# Side-chain replacements in a minibinder against an ABM domain-containing protein

The target is an ABM domain-containing protein from an Ignavibacteria bacterium, and the sequence used may represent one domain of it. The site is mainly helical, with a short stretch of strand and adjoining loops, and it offers methionine and leucine side chains bordered by charged residues.

Target sequence: MDKKIFWVLDTEIKDGKTDEVKSLMNEMIDFTQKNEPGAVHYEWFISSDSKKCTLFEHYSDSDAAMVHLNSFGKNFGMRFMSLLAVKKYVVFGKPDENLKNALDKLGCIYMESISGFSKIINFCYCF

Starting binder, a helical design of 63 residues: QLTEEEKIAAHQGFMGVQEKLLDLPSDISKKEEKELEKLFDKFMKDPKYYDKLMKAIDKIKKQ

Predicted complex (target, then binder):
């Protein structure tokens, strides 16, 4: 059973706040990398005009995603919402009941997998 | 477990909070920042904190 959870969060940066957003981004990346082993991929992308950020977040399962949501709300949520306007939130995968209850309060589009694959890059091939 | 009406209301509340937070002055005190952080955390977990959070934001904007 595929348990992984992905999401994409599209935002607009508050005018004149790009430097503050980059500072917040660095804090959130550092915290997530150090404290959340279930955050498998966590990356911020910026548009060429520096007006939009898109976050790509991959969690190993619903529990890992819940850990991130709780940490976000506790440590970063107010600052994030004061600097970035959330425009679209799409969740891929099949959230369990606990995660779905939390996500339903935030408003998102749910997308379940139909079919696909992913590849693991094996460092043994690089030698 | 939320009904469909409760989900819509929660999302509308979240968008309203976002609007207010985007409009905060950049020089709020550390004490004010911490209070808002705690209230926002509670609001994310329980939409009943909407009014308390909105009042706290409005108070900061009036000073």
């Amino acid at each position: 059973m595929d348990k992984k959870i992905f999401w994409v969060l599209d935002t607009e940066i508050k005018d004149g706040k790009t430097d503050e957003v980059k500072s917040l981004m660095n804090e959130m990346i550092d915290f997530t990398q150090k404290n959340e082993p279930g955050a498998v991929h966590y990356e911020w992308f910026i548009s060429s005009d520096s007006k939009k950020c898109t976050l790509f977040e991959h969690y190993s399962d619903s529990d890992a995603a819940m850990v991130h949501l709780n940490s976000f709300g506790k440590n970063f949520g107010m600052r994030f919402m004061s600097l970035l306007a959330v425009k679209k939130y799409v969740v891929f995968g099949k959230p369990d009941e606990n995660l779905k209850n939390a996500l339903d309060k935030l408003g998102c589009i749910y997308m379940e997998s139909i079919s696909g694959f992913s590849k693991i890059i094996n460092f043994c091939y690089c030698f | 477990q939320l009904t469909e009406e409760e989900k819509i209301a929660a999302h509308q509340g979240f968008m309203g909070v976002q609007e207010k937070l985007l409009d905060l002055p950049s020089d709020i005190s550390k004490k004010e920042e911490k209070e808002l952080e705690k209230l926002f955390d509670k609001f994310m977990k329980d939409p009943k904190y909407y009014d308390k959070l909105m009042k706290a934001i409005d108070k900061i904007k009036k000073q």

All structures and binding outcomes described here are computational predictions, and none comes from an assay. A script chooses the replacements, and each trial is built on and compared with the best design so far, called the current lead.

## Trial 1. K7E and H11L

In the binder's first helix, K7E replaces a lysine that forms a salt bridge with target Asp104 near target Lys100, and H11L replaces a histidine resting on target Gly107. The model predicts a much weaker interface, and the starting design stays. No reliable bound arrangement emerges. Repulsion between Glu7 and target Asp104 is plausible, but the two replacements cannot be separated.

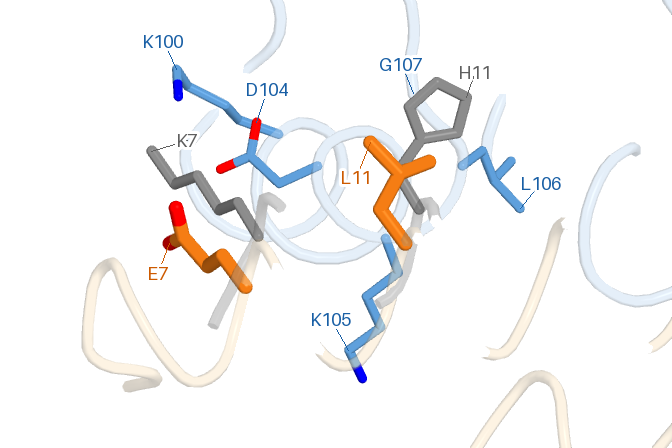
H11L and K7E beside target Lys100, Asp104 and Gly107, with old side chains gray, new ones orange and target residues blue. These views use one predicted model apiece and draw its polar contacts as dashes; the description keeps to bonds found in a majority of the models.

## Trial 2. H11Y

H11Y alone changes the histidine lying against target Gly107. Predicted affinity falls far below that of the current lead. Tyr11 still meets Gly107, so the contacts do not explain the loss, although the larger ring may be hard to accommodate.

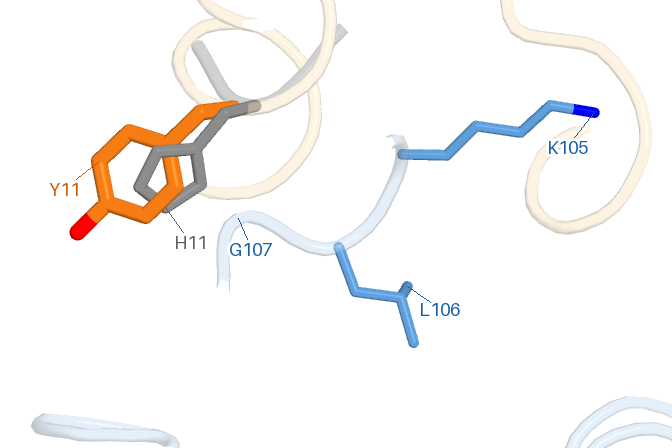
H11Y beside target Lys105, Leu106 and Gly107.

## Trial 3. L2D and L24W

L2D and L24W replace two loop leucines, the first grazing target Lys105 and the second target Lys14 and Met78. The pair is computed to disfavor binding strongly and is discarded. The binder cannot be placed with confidence, leaving the cause unresolved.

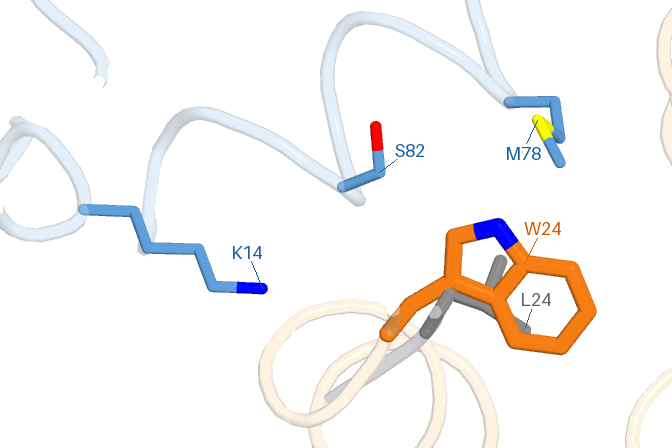
L24W beside target Lys14, Met78 and Ser82.

## Trial 4. A10E and E37H

A10E changes a first-helix alanine against target Lys105, and E37H a second-helix glutamate against target Met78. Worse binding is expected, and neither is kept. Glu10 still touches Lys105, while His37 leaves Met78 for target Asn75 and a hydrogen bond to the backbone of target Lys74. Binder Gln18 and Leu22 also lose some packing against the target strand, which may contribute.

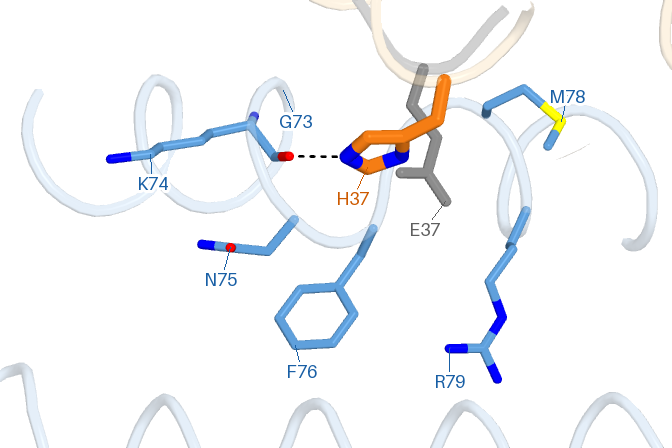
E37H beside target Lys74, Asn75 and Met78.

## Trial 5. M44W

M44W replaces a second-helix methionine in contact with target Phe72, Gly73 and Leu106. The model predicts a stronger interface, and this variant becomes the current lead. Trp44 keeps those contacts and adds a hydrogen bond to the backbone of target Leu69, while binder His11 gains contacts with target Lys105 and Leu106. The indole probably suits this patch because it combines a broad hydrophobic face with an NH donor, which methionine's side chain lacks.

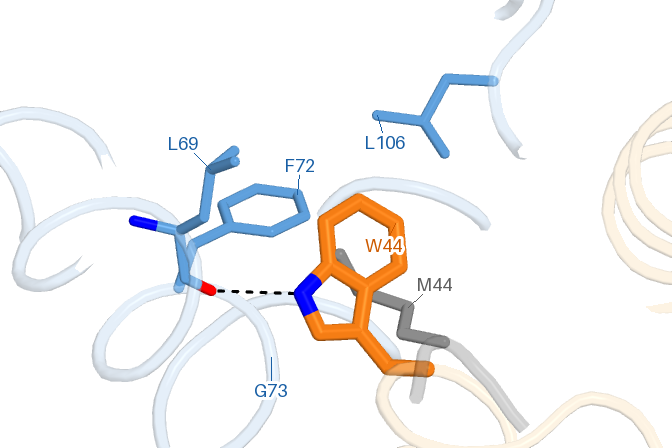
M44W beside target Leu69, Phe72, Gly73 and Leu106.

## Trial 6. H11K

H11K replaces a histidine that now touches target Leu106 and Gly107 and shares a backbone hydrogen bond with target Lys105. Predicted affinity is roughly retained, and the current lead stands. Lys11 keeps only the Gly107 contact, suggesting that the others contribute little.

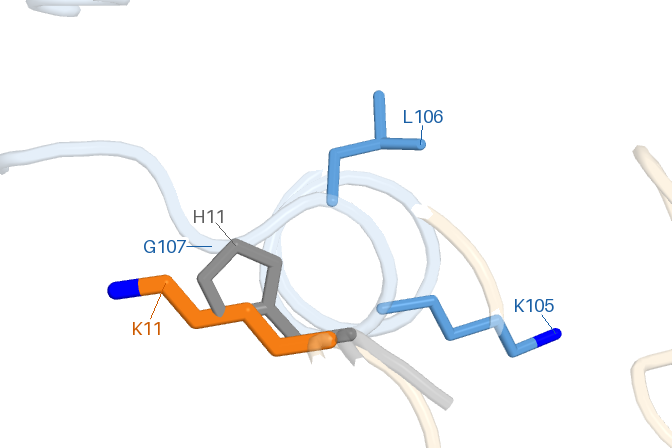
H11K beside target Lys105, Leu106 and Gly107.

## Trial 7. D41A

D41A shortens a second-helix aspartate lying against target Gly73 and Lys74. Its computed influence on binding is about neutral, and it is not adopted. Ala41 scarcely reaches either residue, and binder Lys45 and Pro47 lose contact with target Lys105. New hydrogen bonds from binder His11 and Leu24 to target Leu106 and Lys14, respectively, may compensate.

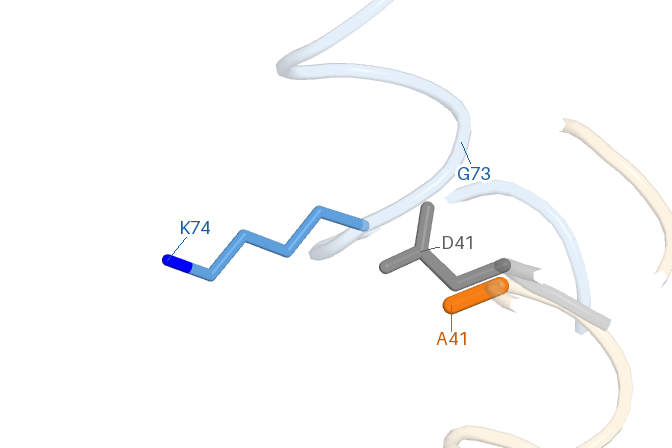
D41A beside target Gly73 and Lys74.

## Trial 8. A10K and L22I

A10K changes the alanine against target Lys105. L22I changes a first-helix leucine that touches target Leu84 and Ala85 and bonds through its backbone to target Lys14. Much worse binding is expected, and both are dropped. Ile22 keeps those contacts and adds target Met81 and Leu83, while binder His11 loses target Lys105 and Leu106. Lys10 sits against Lys105, so like-charge repulsion is possible, as is a helical penalty from the β-branched isoleucine.

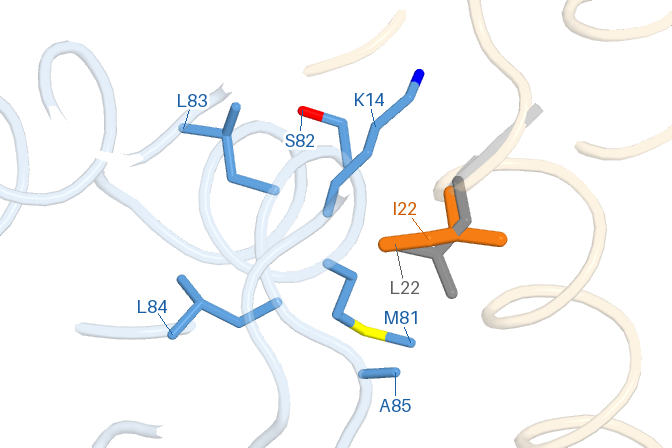
L22I beside target Lys14, Met81, Leu83, Leu84 and Ala85.

## Trial 9. L2V and K7S

L2V shortens a leucine now packed against target Lys105, and K7S replaces the lysine paired with target Asp104. The model predicts a weaker interface, so the current lead remains. Val2 shifts to target Asn101, and Ser7 hydrogen-bonds to the Asp104 backbone. Loss of the salt bridge is a reasonable explanation, though it is not isolated.

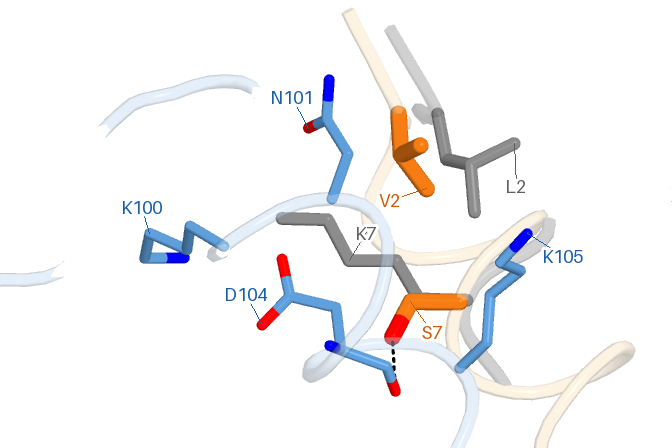
K7S and L2V beside target Lys100, Asn101, Asp104 and Lys105.

## Trial 10. K45T

K45T replaces a second-helix lysine whose backbone hydrogen-bonds to target Lys105. Predicted affinity drops sharply, and Lys45 stays. No dependable complex is obtained. Since the original contact uses the backbone, threonine may act indirectly, its β-branch disturbing the helix next to binder Trp44.

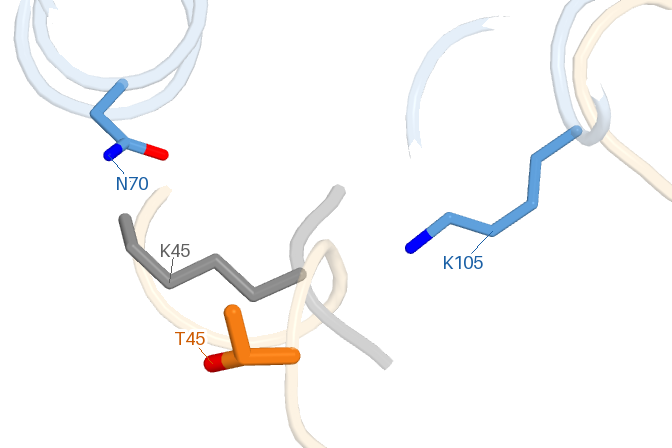
K45T, laid onto the earlier design's pose, beside target Asn70 and Lys105.

## Trial 11. Q1I and D41A

Q1I changes the terminal glutamine, which brushes target Glu97 and Asn101, and D41A again removes the aspartate against target Gly73 and Lys74. Together they have little influence on computed binding and are not kept. Ile1 only skims Glu97, and Ala41 again makes marginal contact. Neither original side chain appears essential.

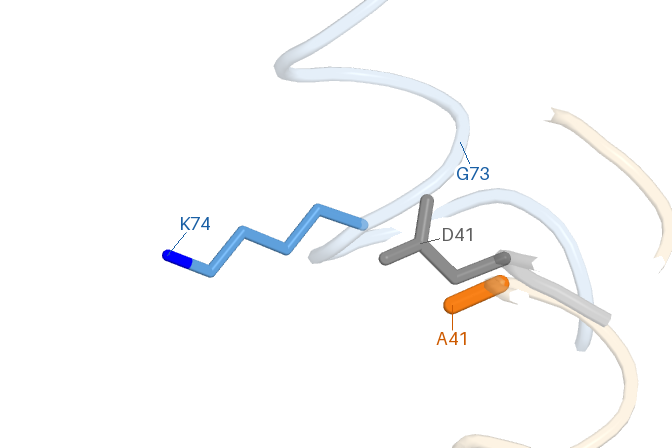
D41A beside target Gly73 and Lys74.

## Trial 12. S26W and D41S

S26W enlarges a loop serine that just reaches target Lys17, and D41S changes the aspartate against target Gly73 and Lys74. The expectation is much worse binding, and the pair is rejected. Trp26 lies against target Gly16 and Lys17, Ser41 makes little contact, and binder Glu33 leaves target Met78. Because alanine is tolerated at position 41, suspicion falls on the tryptophan, although serine may also destabilize the helix.

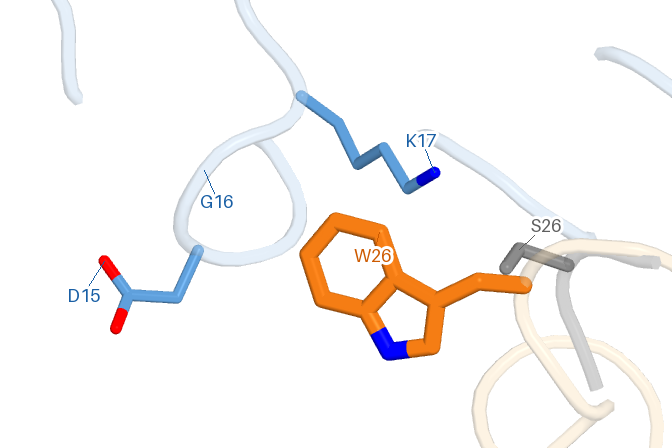
S26W beside target Asp15, Gly16 and Lys17.

## Trial 13. L21W and D41L

L21W replaces a first-helix leucine seated among target Met78, Met81 and Ser82, and D41L the aspartate against target Gly73 and Lys74. The model predicts a far weaker interface, leaving the current lead in place. The bound arrangement is uncertain. Tryptophan may overfill the space at position 21, but an effect of Leu41 cannot be excluded.

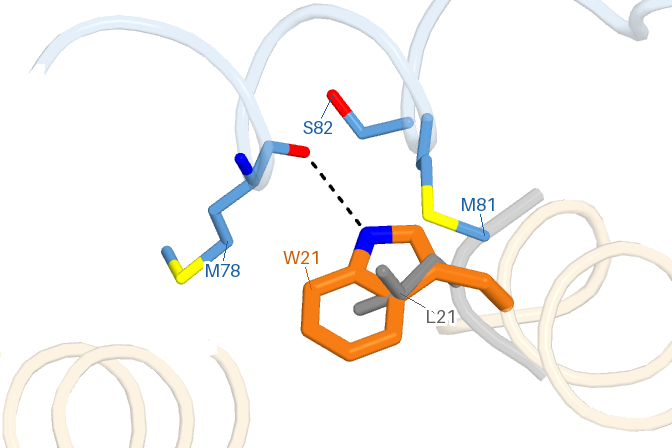
L21W beside target Met78, Met81 and Ser82.

## Trial 14. L2M and H11I

L2M replaces the leucine against target Lys105, and H11I the histidine contacting target Lys105, Leu106 and Gly107. Predicted affinity improves, and both join Trp44 in the current lead. Met2 spans target Asp104 and Lys105, while Ile11 touches only Gly107. Methionine's longer reach or compact nonpolar packing against the glycine could account for the gain, and neither can be credited alone.

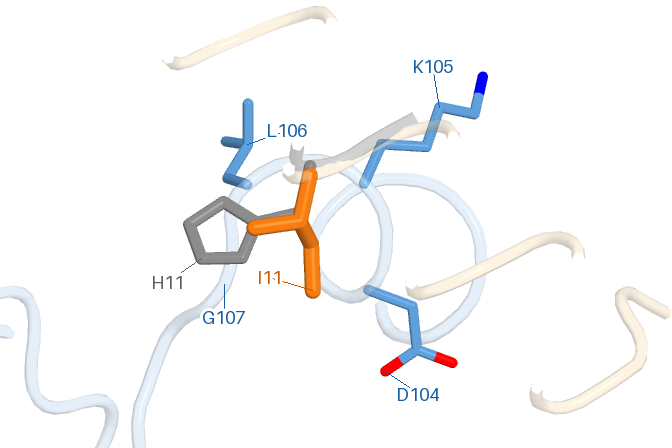
H11I beside target Asp104, Lys105, Leu106 and Gly107.

## Trial 15. I11K and E33F

I11K changes the isoleucine on target Gly107, and E33F a second-helix glutamate against target Met78. The combination is computed to disfavor binding and is set aside. Lys11 keeps the glycine contact, and Phe33 touches target Arg79 as well as Met78. The contacts do not explain the decline, though removing an acid near Arg79 could cost some electrostatic attraction.

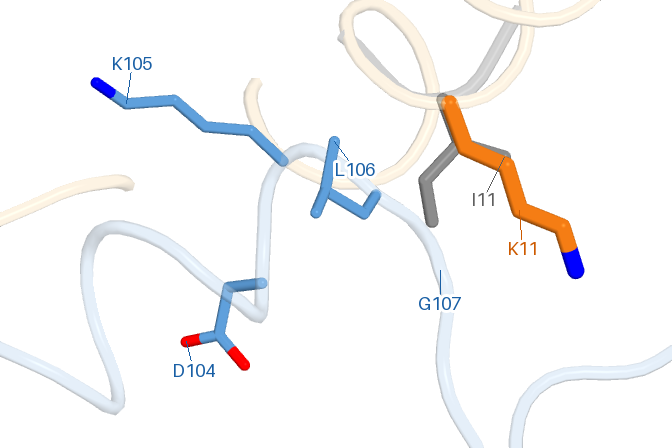
I11K beside target Asp104, Lys105, Leu106 and Gly107.

## Trial 16. I11D and E37V

I11D replaces the same isoleucine on target Gly107, and E37V the glutamate against target Met78. Poorer binding is expected, and the current lead is unchanged. Both new residues keep these partners, but binder Met2 loses target Asp104. Asp11 may be repelled by that acid, and both aspartate and valine are relatively poor helix formers.

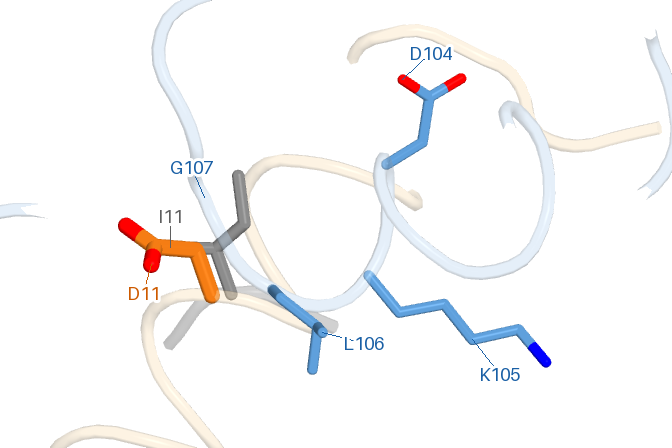
I11D beside target Asp104, Lys105, Leu106 and Gly107.

## Trial 17. F14M and Q18N

In the first helix, F14M replaces a phenylalanine against target Met81 and Leu106. Q18N shortens a glutamine that touches target Met81, Ala85 and Val86 and hydrogen-bonds to the Val86 backbone. The model predicts a stronger interface, and both are adopted. Met14 keeps the ring's partners, Asn18 hydrogen-bonds to the backbones of target Met81, Leu84 and Val86, and binder Leu22 gains packing against target Lys14. The shorter amide may fit this backbone better, and flexible methionine may ease packing, but their contributions are not separated.

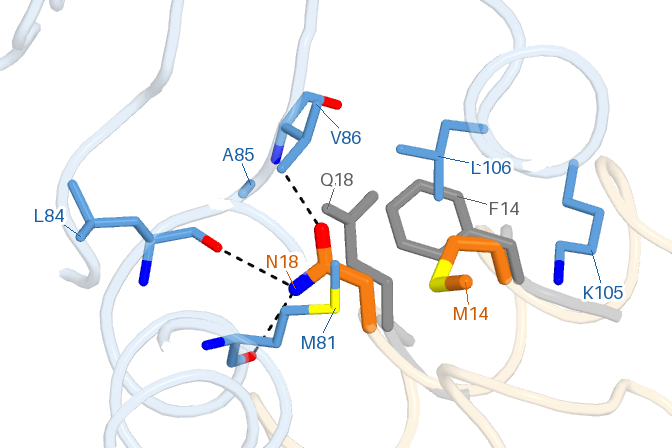
Q18N and F14M beside target Met81, Leu84, Val86 and Leu106.

## The final design and the target's preferences

The best design carries L2M, H11I, F14M, Q18N and M44W. It is predicted to bind far better than the starting design, and its interface is modelled with confidence.

Final sequence: QMTEEEKIAAIQGMMGVNEKLLDLPSDISKKEEKELEKLFDKFWKDPKYYDKLMKAIDKIKKQ

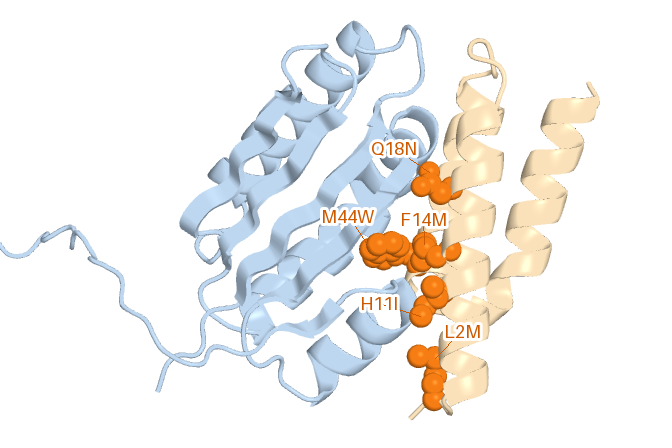
The whole final complex, with the target pale blue, the binder pale orange and side chains that differ from the start as orange spheres.

The predictions favor a hydrophobic center, in which binder Met14, Leu21, Leu36 and Phe40 cover target Met78 and Met81, with binder Leu22 extending onto the strand. Around it they favor side chains that hydrogen-bond to the target backbone: tryptophan at binder position 44, the only gain traced to a single replacement, and asparagine at 18, tested together with methionine at 14. Along target Asp104 to Gly107, they favor a salt-bridging lysine at binder position 7, a small alanine at 10, and methionine at 2 paired with isoleucine at 11. Position 1 tolerates isoleucine, and position 41 alanine.

The predictions argue against tyrosine at binder position 11 and threonine at 45. Less certainly, because the evidence comes from paired replacements, they also disfavor tryptophan at 21, 24 or 26, a charge at 10, and the loss of Lys7, Glu33 or Glu37.